# A nanobody interface with the RNA polymerase subunit Rpo4

The starting design was a 114-residue nanobody whose three binding loops, CDR1 to CDR3, lay against a largely helical face of Rpo4, a subunit of the DNA-directed RNA polymerase of *Thermofilum* sp.

Target sequence: MAHASVSAGCPAVTYISRGLNTLPGSGGSPMKVLNERLVPLPVVARILEEESRKRELSSIEAITLEYAKKFSKFAADDAEELLNELESAGLPTEVAVQIVNVAPETEAELRTILAPLSRTFTADDIKRILSLVIKYKRKEVE

Starting nanobody: QVQLVESGGGLVQAGGSLRLSCAASGSPVSLYLTGWYRQAPGKQRELVAAINMFDEINYADSVKGRFTLSRDNAKNTVYLQMNSLKPEDTAVYYCNVKESRDYWGQGTQVTVSS

The two are predicted to dock like this:
């Protein structure tokens, strides 16, 4: 059964946990490899809405869906496309998901998200990353 | 629409060199992971070399030291300089740009005779 969760105290990082409703085998390290994957909030909302049509959501799932719907900045398809483009640029998935969830509008906002990465970003790098976000924000304006 | 036009393939003797070019339109190679894959008959398509927005290049172990990937952002073009070619490098070489999805060129044949 699919599970969705949001990192405690951080709306910018989102997980889907799946396949952990059965106990792992005891003969070695269970394959926590990982039914979990990082997805942005709009994708969480889509997954949980689809599940809600098939079954009753748990209280945690329902709270997560409400949160994901409230704070999504993009349609799910656009969020997936933006995530793929950010990863293709060379950003780690964790940071890319955070960018999709936050949808930064300024260089300062983006630099805050990038700060945990131990690398230097030139002003041109920052502008190019922002251009990807802005491309998808313009698609959302209707 | 993204279009990728490869050139530079051909027949070469072992130990020789070739330079592949991929001219892109509809997608800037400066923003996305861009590079080359190859596929020999009966084998899976495998990464040869790719470059990201930050000029970080990843080479397959089998080509390190022999192949050099470069990018000219003004021409929206990537190049693969292939030196010290071996018969096992014989394959169709495909240009790839990974935007929101993968875009591929038509492929260019590289044949290395012994």
């Amino acid at each position: 059964m699919a599970h969705a969760s949001v990192s405690a105290g951080c709306p910018a990082v989102t997980y889907i946990s799946r396949g952990l409703n059965t106990l792992p085998g005891s003969g070695g390290s269970p394959m926590k490899v990982l039914n979990e994957r990082l997805v942005p909030l709009p994708v969480v909302a889509r997954i949980l809405e689809e599940e809600s049509r098939k079954r009753e959501l748990s209280s945690i799932e329902a709270i997560t869906l409400e949160y994901a719907k409230k704070f999504s900045k993009f349609a799910a398809d656009d969020a997936e496309e933006l995530l793929n483009e950010l990863e293709s640029a060379g950003l780690p998935t964790e940071v890319a998901v955070q960018i999709v969830n936050v949808a930064p509008e300024t260089e300062a906002e983006l630099r805050t998200i990038l700060a945990p990465l131990s690398r230097t970003f030139t002003a041109d790098d920052i502008k190019r990353i922002l251009s990807l976000v802005i491309k998808y924000k313009r698609k959302e304006v209707e | 629409q993204v279009q990728l036009v490869e050139s530079g393939g051909g027949l070469v003797q072992a130990g020789g060199s070739l330079r592949l070019s991929c001219a892109a339109s509809g997608s800037p190679v400066s923003l996305y992971l861009t590079g080359w894959y190859r596929q020999a008959p009966g084998k899976q398509r495998e990464l040869v070399a790719a470059i990201n927005m930050f000029d970080e290049i990843n080479y397959a172990d089998s080509v390190k030291g022999r192949f050099t990937l470069s990018r000219d952002n003004a021409k929206n073009t990537v190049y693969l300089q292939m030196n010290s070619l071996k018969p096992e490098d014989t394959a169709v070489y495909y240009c790839n740009v990974k935007e929101s999805r993968d875009y591929w060129g038509q492929g260019t044949q590289v044949t290395v005779s012994s």

Residues are numbered sequentially along each chain, not by an antibody scheme. All structures and binding outcomes described here were computed, and none was measured.

CDR1 spanned the target's helices from E85 and S88 to R128 and L132. CDR2 covered the target loop residues G90, L91, R119 and F121, with the binder's E56 forming a salt bridge to R119. CDR3 ran beside the target helix bearing E81, N84 and E85. Each round made one substitution in the incumbent, the best design up to that point.

## The CDR3 and CDR2 contacts

Round 1 tested S100I in CDR3, where serine rested against the target's E81 and E85 and hydrogen-bonded through its backbone to N84. The predicted effect was strongly negative. No reliable binding pose emerged, perhaps because a branched hydrocarbon suited this acidic surface poorly.

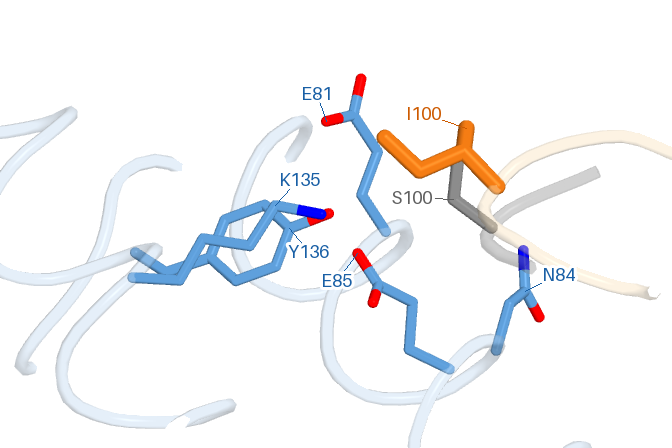
S100I near the target's E81, N84 and E85, with the old side chain gray, the new one orange and target residues blue. Only one of the repeated predictions is pictured each time, with dashes for its possible hydrogen bonds; only those that persist from model to model count as bonds in the text.

Round 2 introduced F54Y in CDR2, whose phenylalanine lay against the target's G90, L91, R119, F121, D125 and I129. The variant underperformed badly in silico. It could not be placed with confidence, so the contacts offered no explanation for the cost of the added hydroxyl.

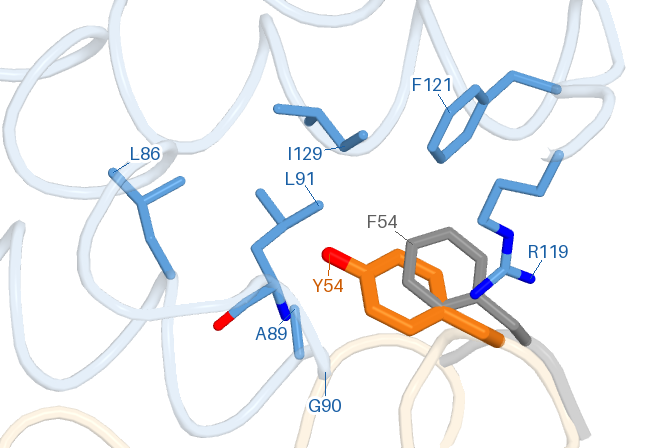
F54Y, overlaid on the earlier pose, among the target's A89, G90, L91, R119 and F121.

In round 3, N52D altered a CDR2 asparagine that touched the target's G90. This was expected to reduce affinity sharply. The pose became uncertain, possibly because the new charge had no partner at the glycine.

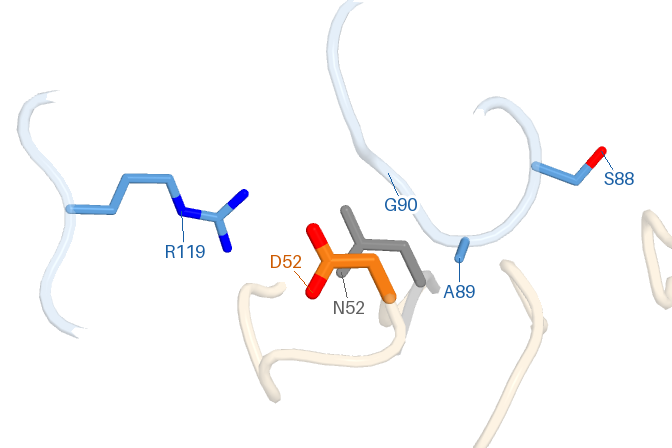
N52D beside the target's S88, A89, G90 and R119.

Round 4 tried S100R at the serine facing the target's E81, N84 and E85. The predicted effect was large and negative. Arginine might have complemented the glutamates, but no dependable pose was found, suggesting that opposite charge alone was not enough.

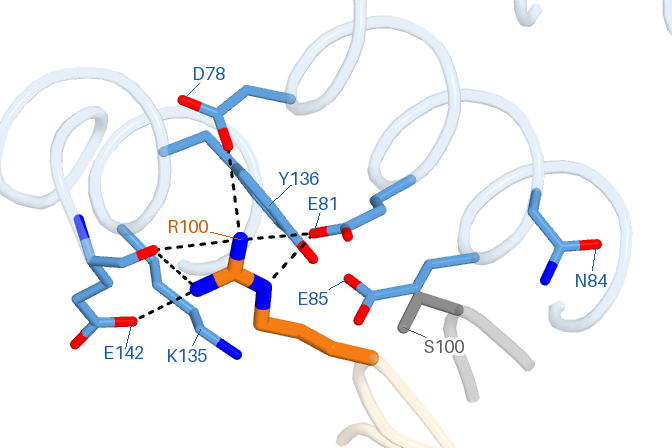
S100R near the target's E81, N84 and E85.

## The edges at R128 and E85, and the loop patch

Round 5 made S30D in CDR1, where the serine's backbone hydrogen-bonded to the target's R128. The variant outperformed the starting design in silico and became the incumbent. Aspartate kept that bond and added a salt bridge to R128, the likely source of the gain. Elsewhere, the binder's M53 reached the target's D125, while the binder's E99 lost a salt bridge to K135.

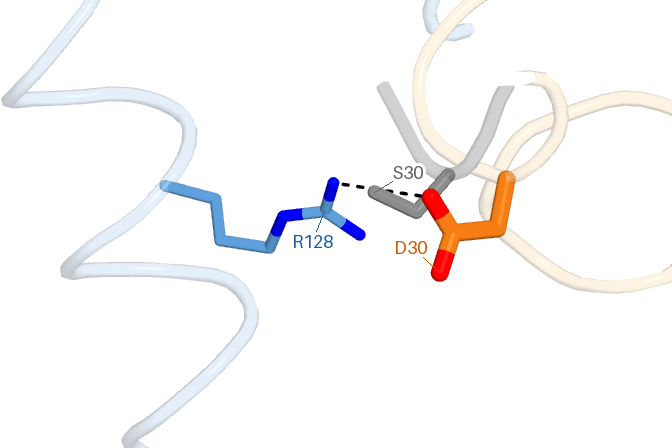
S30D beside the target's R128.

Round 6 repeated S100I with D30 present, the serine still contacting the target's E81, N84 and E85. It was expected to reduce affinity. Isoleucine touched both glutamates but lost the bond to N84, and the binder's E99 came away from E85. The bulkier residue may have displaced the loop.

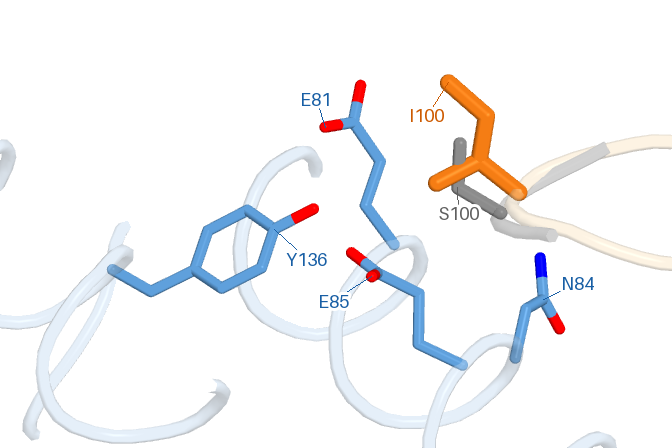
S100I against the target's E81, N84 and E85.

In round 7, F54L replaced the ring lying on the target's G90, L91, R119, F121 and D125. The predicted effect was negative. Leucine no longer reached L91 or D125, and the binder's E99 lost its contact with E85. An aromatic ring probably covered this patch better.

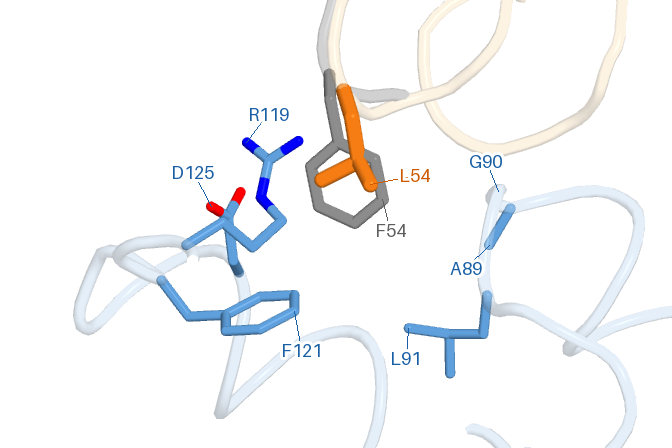
F54L among the target's G90, L91, R119, F121 and D125.

Round 8 tested P28D at a CDR1 proline that only grazed the target's R128. This variant underperformed the incumbent in silico. The aspartate found no lasting partner, and the binder's E99 again left E85. Proline's rigidity may have been given up for nothing in return.

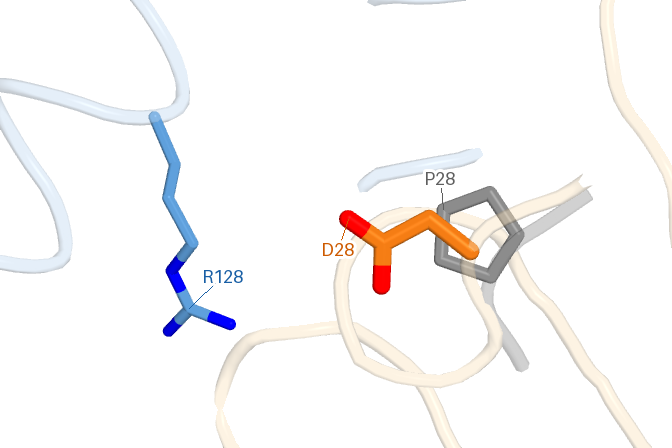
P28D near the target's R128.

With S100G, round 9 removed the side chain resting on the target's E81 and E85. A steep reduction in affinity was predicted. The glycine backbone bonded to E85 instead of N84, and CDR1 shifted: D30 lost its backbone bond to the target's R128, Y32 traded its hydrogen bond with E85 for one with K135, and L33 lost its backbone pairing with S88. New contacts to R128 from the binder's D30 and M53 evidently did not compensate. Serine seemed to help hold the interface in register.

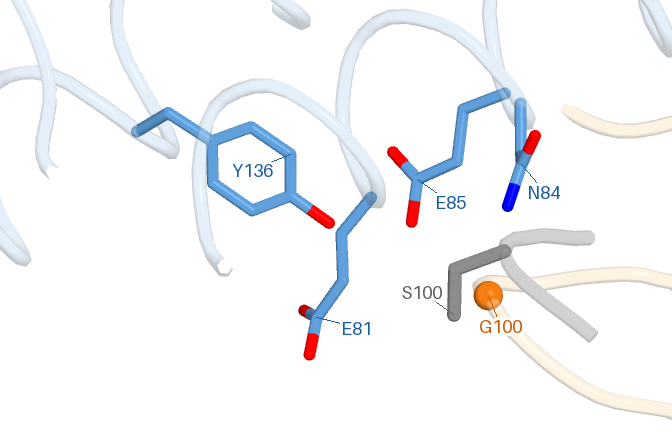
S100G beside the target's E81, N84 and E85.

Round 10 revisited F54Y with D30 present, the phenylalanine covering the target's G90, L91, R119, F121 and D125. The substitution was expected to enhance affinity and was carried into the new incumbent. Tyrosine stayed on R119 and F121 and hydrogen-bonded to the backbone of A89. That bond plausibly outweighed the narrower packing, the loss of the binder's M53 contacts with A89, and looser contact between its L33 and the target's S88. Only S30D distinguished this variant from that of round 2, so the salt bridge may have steadied a pose in which the hydroxyl was useful.

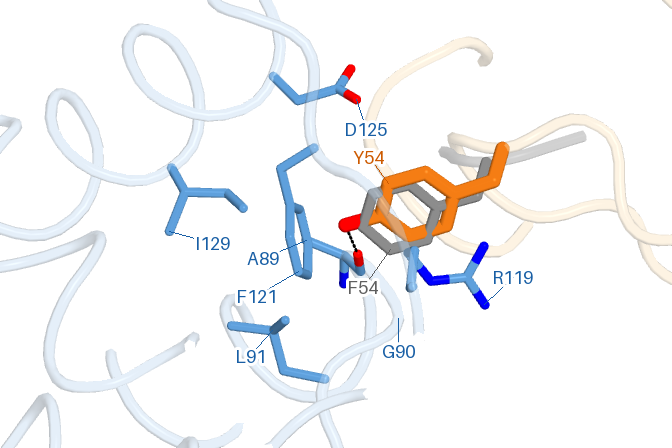
F54Y among the target's A89, G90, R119 and F121.

Round 11 made Y54M, exchanging the tyrosine that bonded to the target's A89 and lay on R119 and F121. It underperformed by a wide margin in silico. Methionine touched G90, R119 and F121 but lost the hydrogen bond. In CDR1, L31 and Y32 gained contact with the target's L132, and L33 replaced Y32 against S88. As with leucine, the missing ring probably mattered too.

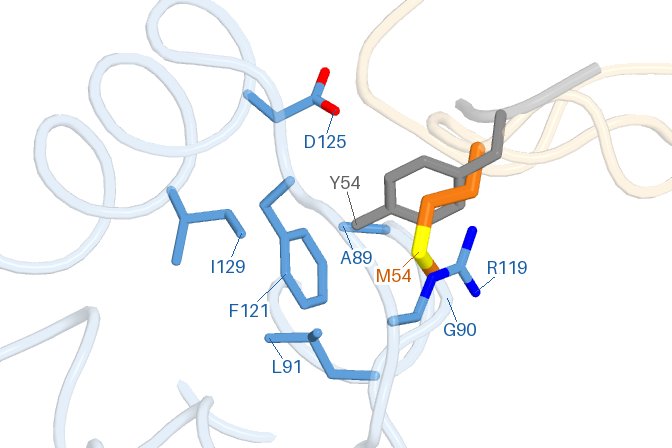
Y54M among the target's A89, G90, R119 and F121.

## The helix from E81 to A89 and its surroundings

Round 12 tested L33I in CDR1, where leucine made main-chain hydrogen bonds to the target's S88. The predicted effect was negative. Isoleucine pressed against S88 and kept a bond to it, but the backbone-to-backbone pairing disappeared, as did the contact between the binder's Y54 and the target's F121. Branching close to the main chain may have disturbed the fit.

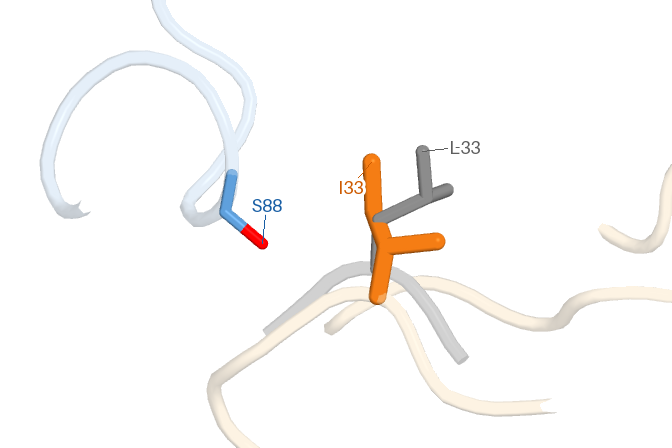
L33I beside the target's S88.

In round 13, K98R changed a CDR3 lysine whose backbone bonded to the target's S88. The predicted effect was neutral, and lysine was retained. Arginine preserved the bond and added some contact with S88, as might be expected if the main chain did most of the work.

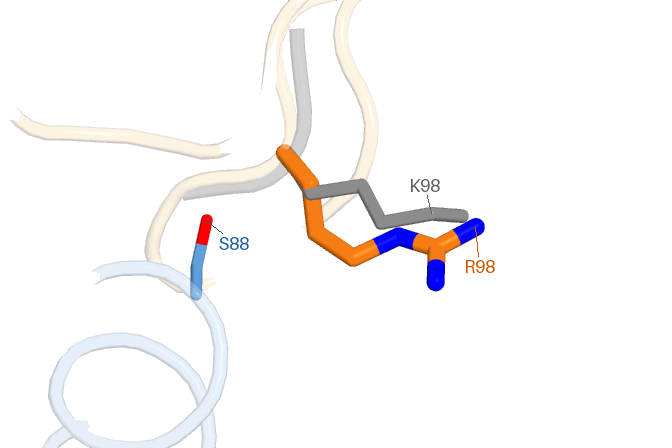
K98R beside the target's S88.

Round 14 placed S100D at the serine adjoining the target's E81, N84 and E85. Affinity was expected to fall greatly. No trustworthy pose was obtained, and repulsion from the glutamates was a plausible cause.

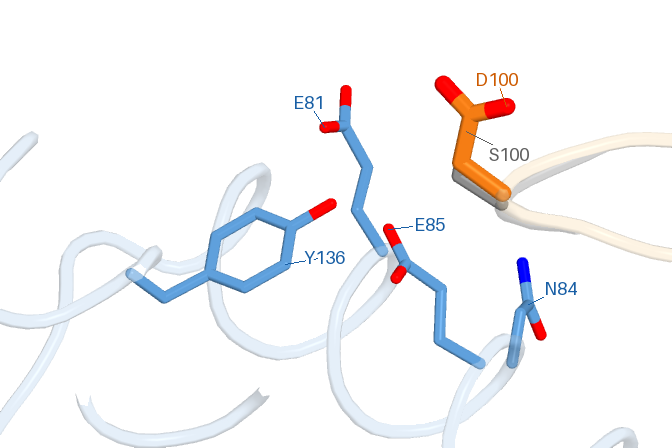
S100D, overlaid on the earlier pose, near the target's E81, N84 and E85.

Round 15 made L31S, shortening a CDR1 leucine that leaned on the target's R128. The variant underperformed severely in silico. Its placement was uncertain, perhaps because serine could not cover the arginine's hydrocarbon stem.

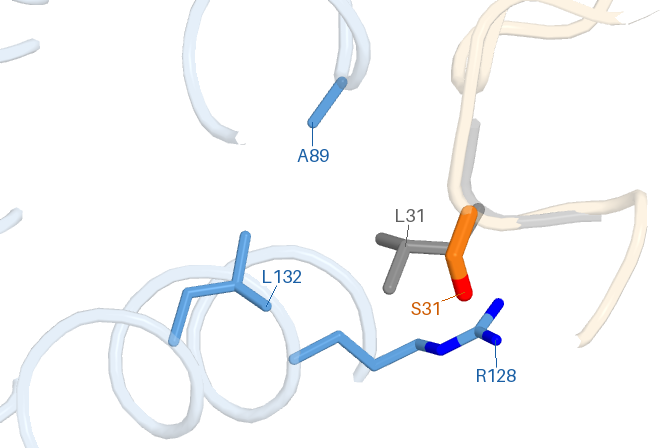
L31S, overlaid on the earlier pose, near the target's A89, R128 and L132.

In round 16, Y32L replaced a CDR1 tyrosine that hydrogen-bonded to the target's E85 and lay against E85 and S88. The predicted effect was heavily negative. The complex had no well-defined pose, probably because leucine offered neither the hydroxyl nor the flat ring.

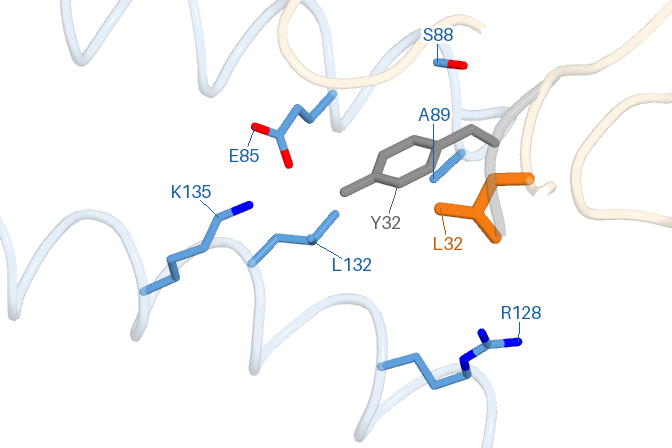
Y32L, overlaid on the earlier pose, near the target's E85, S88 and K135.

Round 17 tried L33S at the leucine whose main chain bonded to the target's S88. It was expected to reduce affinity substantially. Those bonds survived, so the contacts did not explain the result. Leucine may have supported the shape of the binder's own loops.

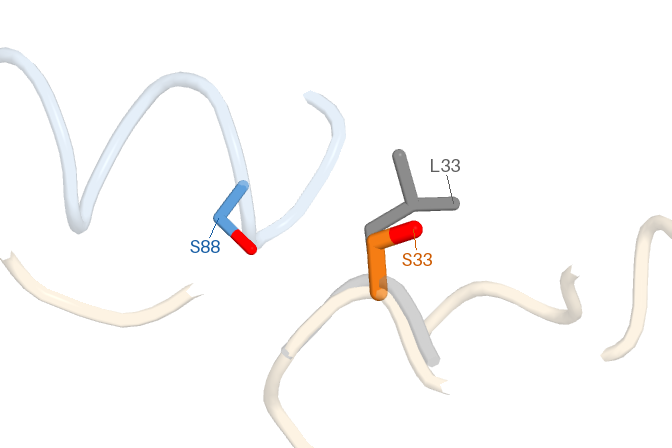
L33S beside the target's S88.

Round 18 introduced E99Y in CDR3, where glutamate touched the target's E85 despite their like charges. The variant fell far below the incumbent in silico. Although the substitution removed an apparent repulsion, it gave no credible pose, possibly because the ring was too bulky.

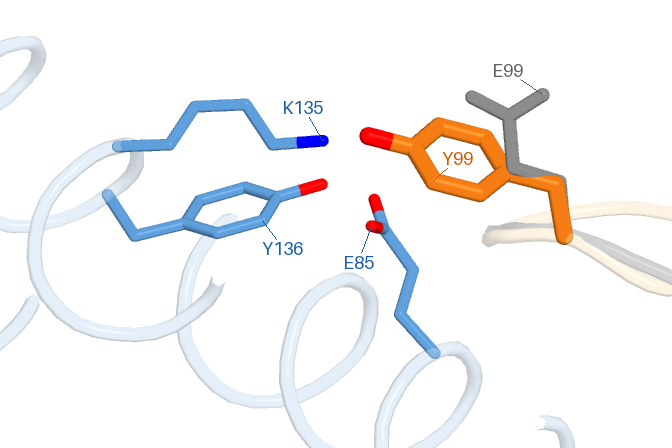
E99Y, overlaid on the earlier pose, near the target's E85, K135 and Y136.

## The resulting interface

The best design overall came from round 10 and carried S30D and F54Y. It far outperformed the starting design in silico, although its modelled interface was only moderately confident.

Final nanobody: QVQLVESGGGLVQAGGSLRLSCAASGSPVDLYLTGWYRQAPGKQRELVAAINMYDEINYADSVKGRFTLSRDNAKNTVYLQMNSLKPEDTAVYYCNVKESRDYWGQGTQVTVSS

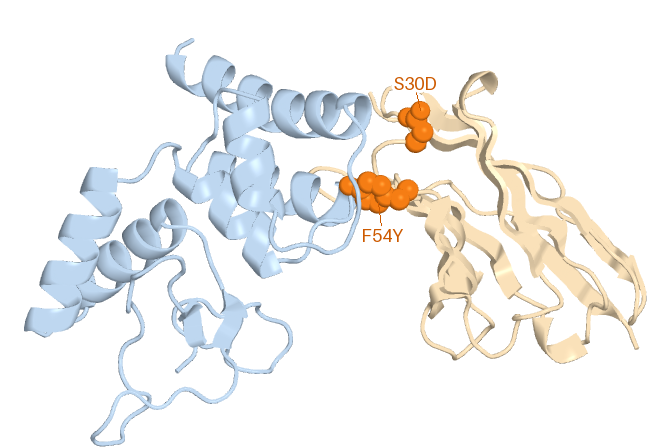
The final complex, with the target pale blue, the binder pale orange and the side chains changed from the start as orange spheres.

For this face of Rpo4, the predictions favored an aspartate at binder position 30 to pair with the target's R128, and leucine at 31 to lie against the same arginine. They preferred tyrosine at 32, bonded to the target's E85, and leucine at 33, with its backbone paired to S88. Position 54 called for an aromatic ring over the target's R119 and F121, with tyrosine preferred only once D30 was present. Small, polar serine suited position 100, while 98 accepted lysine or arginine. The binder's M53 and E56 also contacted the target but were never varied.

The predictions disfavored aliphatic replacements for the aromatic residues, serine in place of either CDR1 leucine, isoleucine at 33, tyrosine at 99 and every alternative tried at 100. Added negative charge helped at 30, where it formed a salt bridge, but was disfavored at 28, 52 and 100.